# Mutating a Nanobody Against a LytTR Family Protein

The target was the LytTR family DNA-binding domain-containing protein of Lactobacillus delbrueckii.

Target sequence: MGDQSCIYTADQKVISSEPLKYWEKQLDSALFGRVSRQYIVAYQHISDLKHNQLYLAGLKQPIQLPRRQVKAVEAAWLDYLRFYAQPL

Starting nanobody, numbered sequentially along the chain: QVQLVESGGGLVQAGGSLRLSCAASGSIERIYEMGWYRQAPGKQRELVAAITSLDSIEYADSVKGRFTISRDNAKNTVYLQMNSLKPGDTAVYYCNLIAKVRDRNLNYWGQGTQVTVSS

The two are predicted to dock like this:
Amino acid sequence: MGDQSCIYTADQKVISSEPLKYWEKQLDSALFGRVSRQYIVAYQHISDLKHNQLYLAGLKQPIQLPRRQVKAVEAAWLDYLRFYAQPL
Amino acid sequence: QVQLVESGGGLVQAGGSLRLSCAASGSIERIYEMGWYRQAPGKQRELVAAITSLDSIEYADSVKGRFTISRDNAKNTVYLQMNSLKPGDTAVYYCNLIAKVRDRNLNYWGQGTQVTVSS
Repeated sequence: MGDQSCIYTADQKVISSEPLKYWEKQLDSALFGRVSRQYIVAYQHISDLKHNQLYLAGLKQPIQLPRRQVKAVEAAWLDYLRFYAQPL
Repeated sequence: QVQLVESGGGLVQAGGSLRLSCAASGSIERIYEMGWYRQAPGKQRELVAAITSLDSIEYADSVKGRFTISRDNAKNTVYLQMNSLKPGDTAVYYCNLIAKVRDRNLNYWGQGTQVTVSS
């Protein structure tokens, strides 16, 4: 977790030798977002955002967001939900 | 299920004011955002104003300084105060809700309320 990157997908946690800056540039920013120094998340896997705690499907512990990132993460996630989260 | 009920639309002269309300009802676990969109004939639906559960507010450039969004969390209700109305504000205004319902994060829309601004 220190110098390695961690990417959360629907099925698994992926550990890579590439820095998060590299993955941040490769992934579709409408679907994925960097939420901290250690994590890029897929917006579809966010189950809740409570204050500065980001909950992901399949993870027992939330990711605690840096205070400066909370509103930006919220905005990007809500943009995702506006386009992709329709009721049946 | 979730229902959104808009009210407050109508006919008003240019320069006038209207206040829209939208109440969300149903088994809602968490509201993340409520807002207002509008659609004029022949145009795409556009965001007018939105307010998040963290009190972040967004306005369309065309309404900044004239419209004010607010909410009442106890009533799950969002309001849009529309001042200095222009004929270009004529549209159907739709309430929008992004919420967690039955463990899913979903986007809901109201039926819409007509706002007509006469010159």

Every structure and binding outcome described here came from computation rather than experiment.

## E33P

As a result of E33P, predicted affinity fell below that of the starting nanobody, which remained the working design. Glu33 in CDR1 had rested on target Leu78 and formed a salt bridge with target Arg82. Proline kept the Leu78 contact but had no charge to offer, and binder Glu58 also lost its bridge to Arg82. New contacts from binder Tyr37 to that arginine apparently did not compensate.

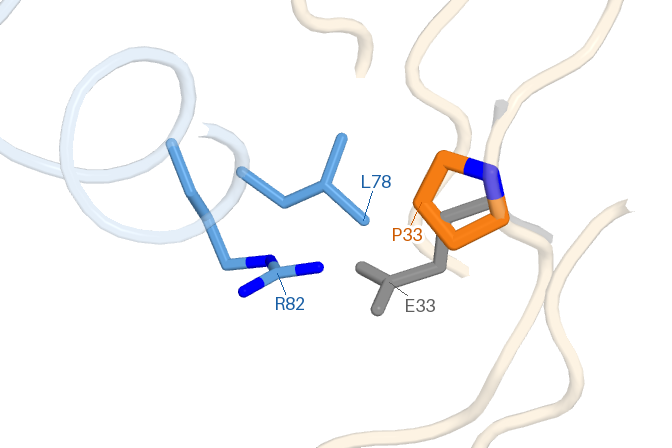
E33P beside target Leu78 and Arg82, with the old side chain gray, the new one orange and target residues blue. Here and below, any dashes link polar atoms that lie close in one sampled model; the discussion ignores those that don't recur across predictions.

## E33F and I98F

Against the working design, the E33F/I98F mutant was predicted to bind far more weakly. Ile98 in CDR3 had nestled against the target's helical Leu78, Leu81 and Arg82. The mutant could not be placed reliably, but two phenyl rings may have crowded this patch while removing the charge that paired with Arg82.

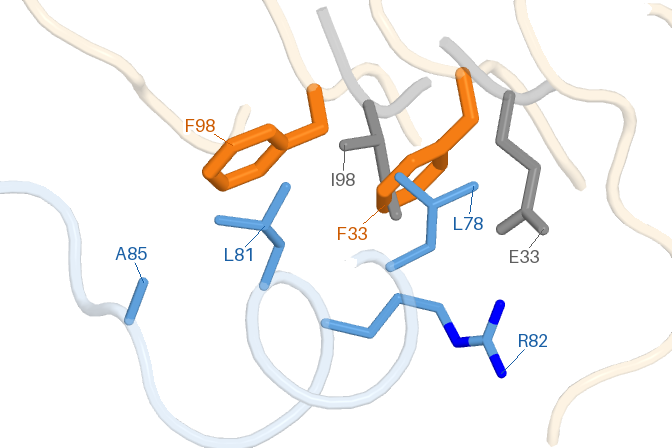
E33F and I98F near target Leu78, Leu81 and Arg82.

## I98M and N107Y

Following I98M and N107Y, modelled binding was reduced. Asn107 in CDR3 had hydrogen-bonded to the backbone of target Arg82 and Ala85, beside the patch covered by binder Ile98. No dependable complex emerged, so neither the flexible methionine nor the bulky tyrosine could be singled out.

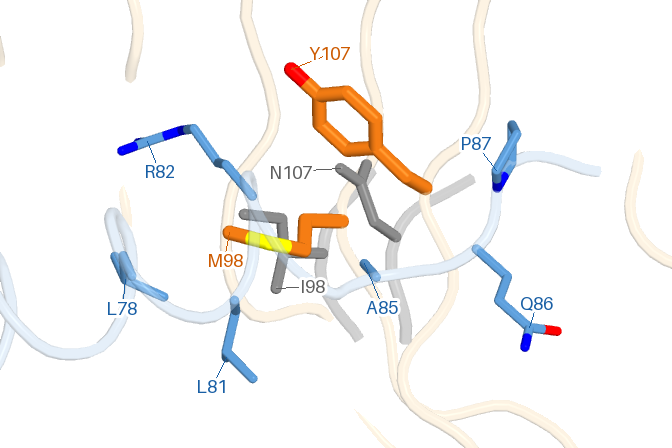
I98M and N107Y near target Leu78, Leu81, Arg82 and Ala85.

## N107L

Computed binding strength for the N107L mutant seemed about level with the working design, and the mutation was not kept. Leucine gave up the asparagine's hydrogen bonds and leaned on target Arg82, which binder Ile98 ceased to touch. The new packing may have roughly repaid those losses.

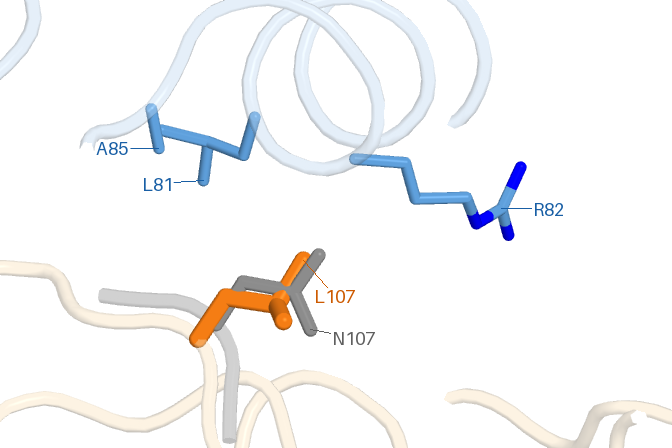
N107L beside target Leu81, Arg82 and Ala85.

## L54I and N105D

With L54I and N105D swapped in, the nanobody ended up a weaker predicted binder. Leu54 in CDR2 had lain against target Glu74, while Asn105 in CDR3 had bonded to the backbone of target Ile46 and Ser47 and touched Trp77 and Leu81. The mutant's placement was uncertain. Aspartate lacks the amide's hydrogen-bond donor and may have suited this partly hydrophobic site poorly, although its effect was not isolated.

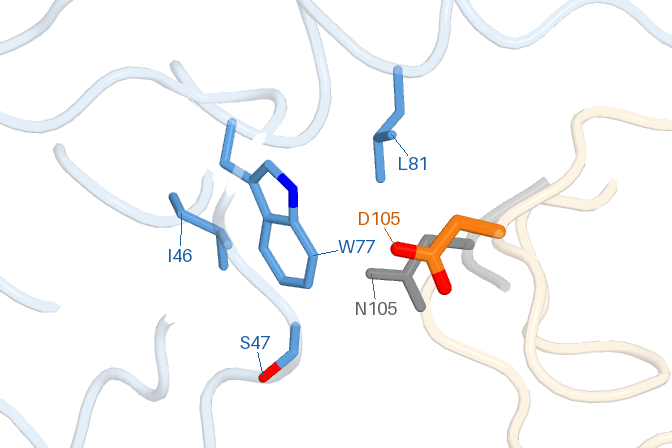
N105D near target Ile46, Ser47, Trp77 and Leu81.

## Y32T and L106K

Once Y32T and L106K were in the sequence, expected affinity was lower. Tyr32 in CDR1 had hydrogen-bonded to target Asp48 and pressed against Asp48 and Trp77; the smaller threonine retained only Trp77. In CDR3, Leu106 had grazed target Ala85 and Gln86, whereas lysine found no lasting partner. Binder Ile98, Lys100 and Asn105 also lost contacts, suggesting a wider loosening.

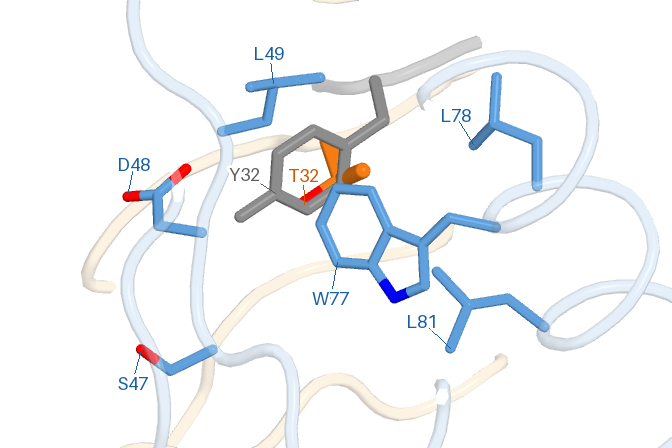
Y32T beside target Ser47, Asp48 and Trp77.

## L54I and R104K

As a result of L54I and R104K, some predicted affinity was lost. Isoleucine still met target Glu74. In CDR3, Lys104 lost the arginine's faint contact with target Leu88, while Lys100 gained one with target Asp48. These small shifts did not explain the decline.

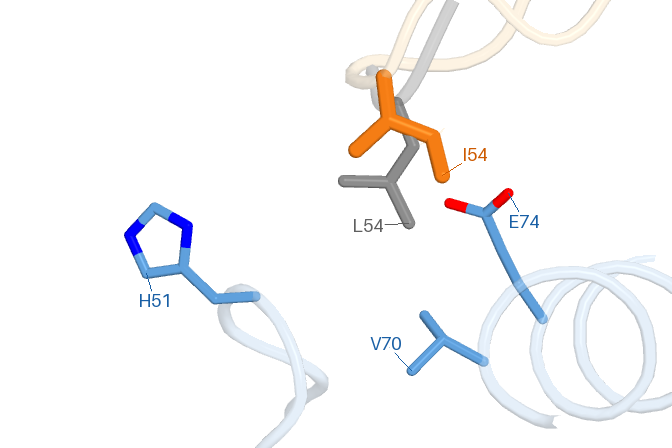
L54I near target His51, Val70 and Glu74.

## L54I

Compared with the working design, the single L54I mutant bound more weakly in the prediction. Both isomers touched target Glu74, so the contacts offered no explanation. The result did suggest that L54I had contributed to the decline of both double mutants containing it.

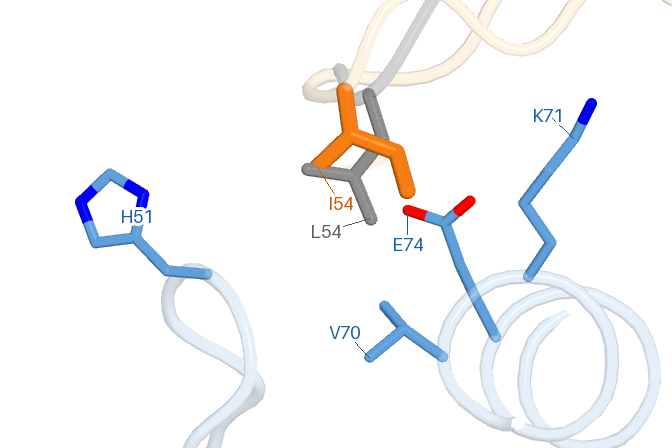
L54I near target His51, Val70, Lys71 and Glu74.

## S56T and L106A

Following S56T and L106A, predicted binding was enhanced, and this mutant became the working design. Thr56 in CDR2 only brushed target Lys71 and Glu74, as serine had. Ala106, however, settled against the target's terminal Leu88, as did binder Val101, Arg102 and Arg104, although binder Asn107 lost its backbone bond to target Ala85. Trimming the leucine may have let CDR3 gather around the target's tail, but neither mutation was tested alone.

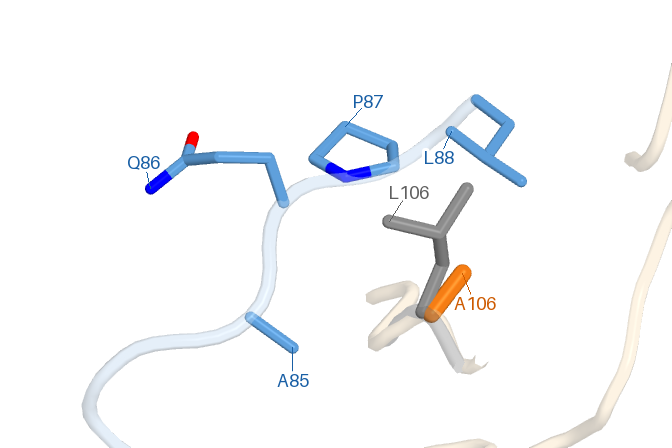
L106A beside target Ala85, Gln86, Pro87 and Leu88.

## R102G

Modelled binding strength for the R102G mutant seemed lower than for the working design. Glycine removed this CDR3 position's contact with target Leu88, and binder Val101 and Ala106 let go of it too. Binder Lys100 also lost its bond to target Ser47. A more flexible loop may have held its shape less well.

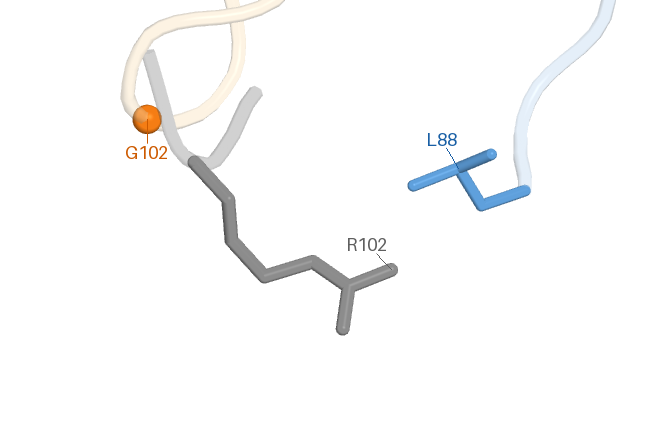
R102G beside target Leu88.

## I98V

Swapping in I98V left the nanobody a weaker binder by computation. Isoleucine had spanned target Leu78, Leu81 and Arg82, but valine, one carbon smaller, reached only Leu81. Binder Tyr32 also lost its hydrogen bond to target Asp48. Poorer coverage of the helix probably outweighed a new contact between binder Leu54 and target Leu49.

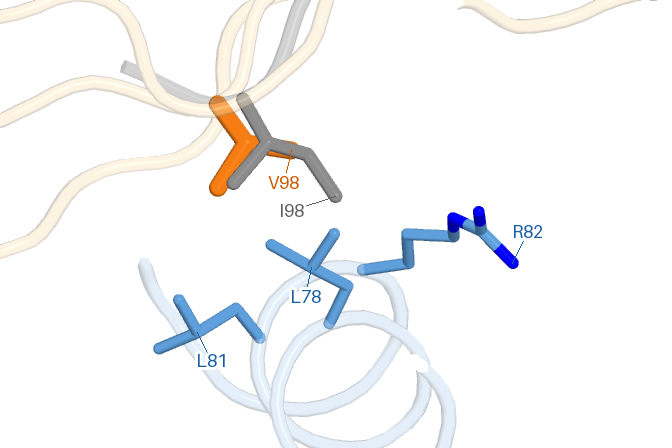
I98V beside target Leu78, Leu81 and Arg82.

## L54V and N105Q

Once L54V and N105Q were in place, predicted affinity was essentially unchanged, and neither was carried forward. Valine nearly lost touch with target Glu74. Asn105 had by now retained only target Leu81, whereas the longer glutamine also reached Trp77 and bonded to the Ser47 backbone, which binder Lys100 released. Gains and losses may have cancelled.

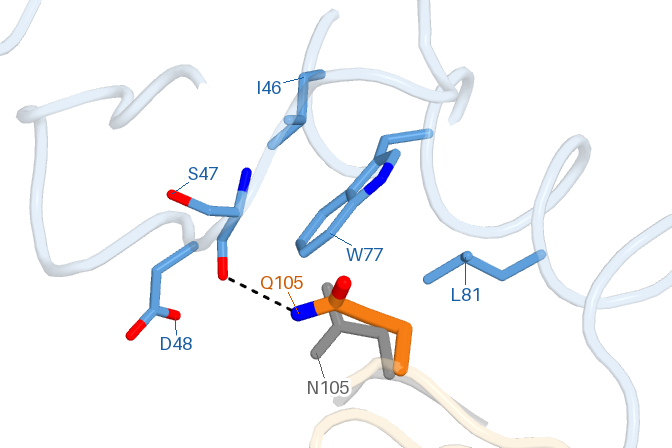
N105Q beside target Ser47, Trp77 and Leu81.

## I98G and A106S

As a result of I98G and A106S, computed affinity dropped sharply. No trustworthy structure was obtained. Glycine removed the side chain covering target Leu78, Leu81 and Arg82, a plausible cause given the valine result, although putting polar serine beside target Leu88 may also have contributed.

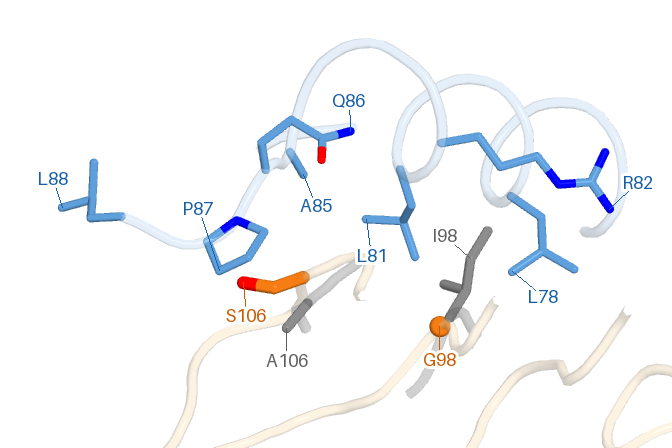
I98G and A106S near target Leu78, Leu81, Arg82 and Leu88.

## E58D

Set against the working design, the E58D mutant was predicted to bind more tightly and took its place. Glu58 in CDR2 no longer held its original salt bridge to target Arg82, and aspartate made no persistent contact either. Nearby, binder Leu54 gained packing against target Leu49, and binder Thr56 against target Lys71. The benefit was presumably indirect, perhaps through a resettling of CDR2.

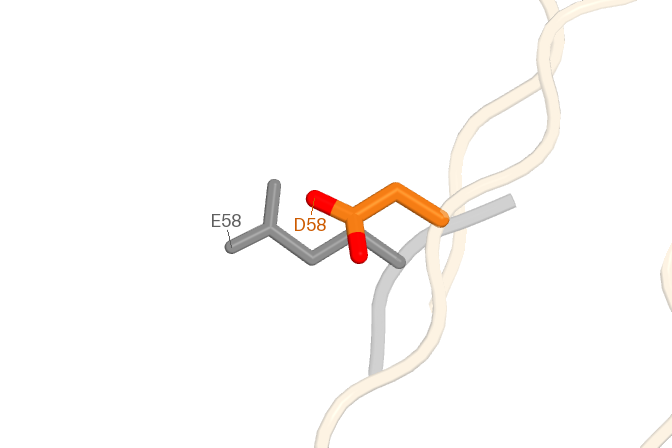
E58D, with no target residue close enough to be drawn.

## Y32G and Y108F

Following Y32G and Y108F, predicted binding was greatly reduced. Glycine surrendered Tyr32's hydrogen bonds to target Ser47 and Asp48, along with its packing against Asp48 and Trp77. In CDR3, Tyr108 had rested on target Pro87 and bonded to the Leu88 backbone, whereas phenylalanine merely skimmed Leu88. Both sites thus lost their hold, and a new salt bridge from binder Lys100 to target Asp48 evidently could not compensate.

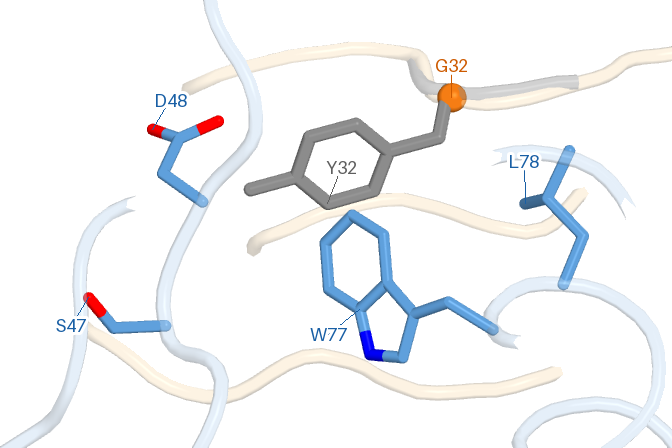
Y32G near target Ser47, Asp48, Trp77 and Leu78.

## Y32F and N105H

Computed binding strength for the Y32F/N105H mutant seemed higher than for the working design, and both mutations were kept. Phe32 stayed on target Trp77 while losing the tyrosine's hydrogen bonds. Where Asn105 had touched only target Leu81, histidine lay against Ser47, Trp77 and Leu81 and bonded to the Ser47 backbone in place of binder Lys100. Imidazole combines a flat face with hydrogen-bonding nitrogens, which plausibly suited this mixed surface, though the credit belonged to the pair.

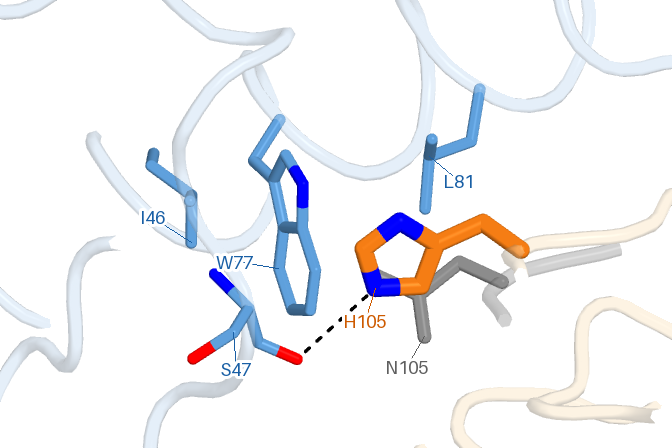
N105H beside target Ile46, Ser47, Trp77 and Leu81.

## F32L and A106M

With F32L and A106M swapped in, the nanobody was expected to bind more weakly. Leu32 still touched target Trp77, but without an aromatic ring. Met106 lay against target Gln86 and Pro87 instead of Leu88, which binder Val101 also released, and binder Tyr37 and Asn96 lost contacts with target Arg82. Either the missing ring or the added bulk could have been responsible.

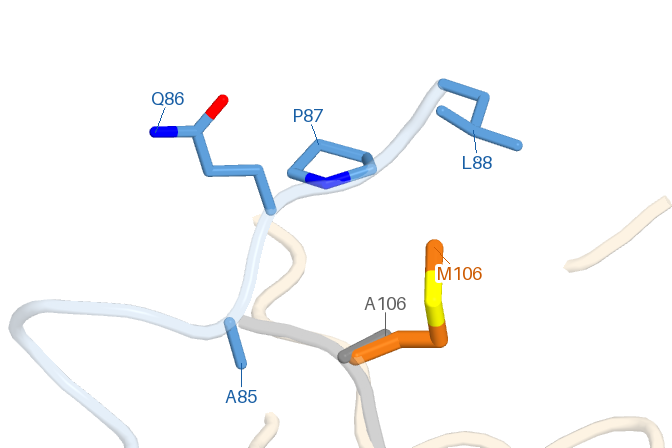
A106M beside target Ala85, Gln86, Pro87 and Leu88.

## L54D

Once L54D was in the sequence, predicted affinity was far lower. Leu54 had by then fitted against target Leu49, Lys50 and Glu74. The mutant had no well-defined binding geometry, but aspartate probably sacrificed that packing and brought a repelling negative charge close to Glu74.

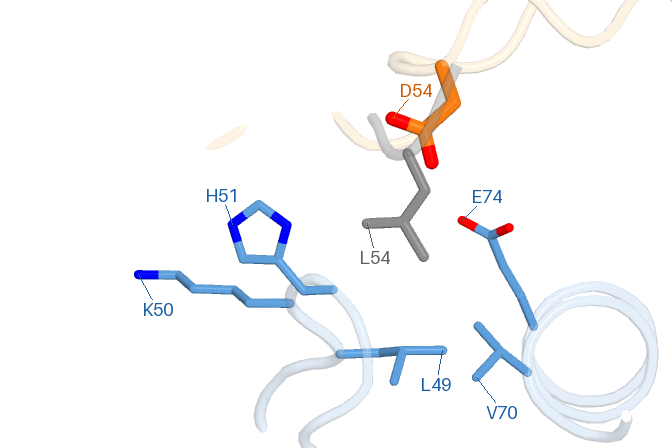
L54D near target Leu49, Lys50 and Glu74.

## The final design

The best design carried Y32F, S56T, E58D, N105H and L106A, and was predicted to bind far better than the starting nanobody, with a confidently modelled interface.

Final sequence: QVQLVESGGGLVQAGGSLRLSCAASGSIERIFEMGWYRQAPGKQRELVAAITSLDTIDYADSVKGRFTISRDNAKNTVYLQMNSLKPGDTAVYYCNLIAKVRDRHANYWGQGTQVTVSS

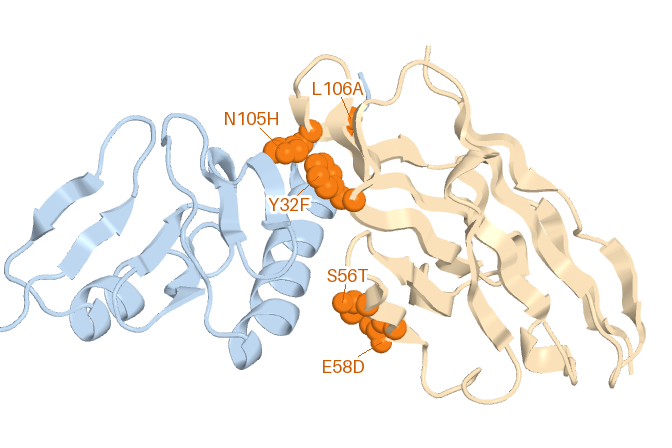
The final complex, with the target pale blue, the binder pale orange and side chains that differ from the start as orange spheres.

## What this target wanted

The predictions favored hydrophobic coverage of the target helix bearing Trp77, Leu78 and Leu81, with polar partners around its Arg82. On the binder, that meant isoleucine at 98, where even valine fell short, and glutamate at 33 for the salt bridge, supported by Tyr37 and Asn96. Paired mutations pointed to an aromatic ring at 32, with the hydroxyl dispensable, and to a residue such as histidine at 105 that could both pack and bond to the target's Ser47 backbone.

At the edges, the favored binder kept Leu54 against target Leu49, Lys50 and Glu74, with Thr52 and Thr56 bonding to Glu74 and Asp58 apparently helping indirectly. It held the target's tail through a small Ala106, the neighboring CDR3 residues and Tyr108.

The predictions argued against isoleucine or aspartate at binder position 54, proline at 33 and glycine at 102. Less certainly, because they came in pairs, they also disfavored nonaromatic residues at 32, phenylalanine at 33, glycine or bulkier replacements at 98, aspartate at 105 and long side chains at 106.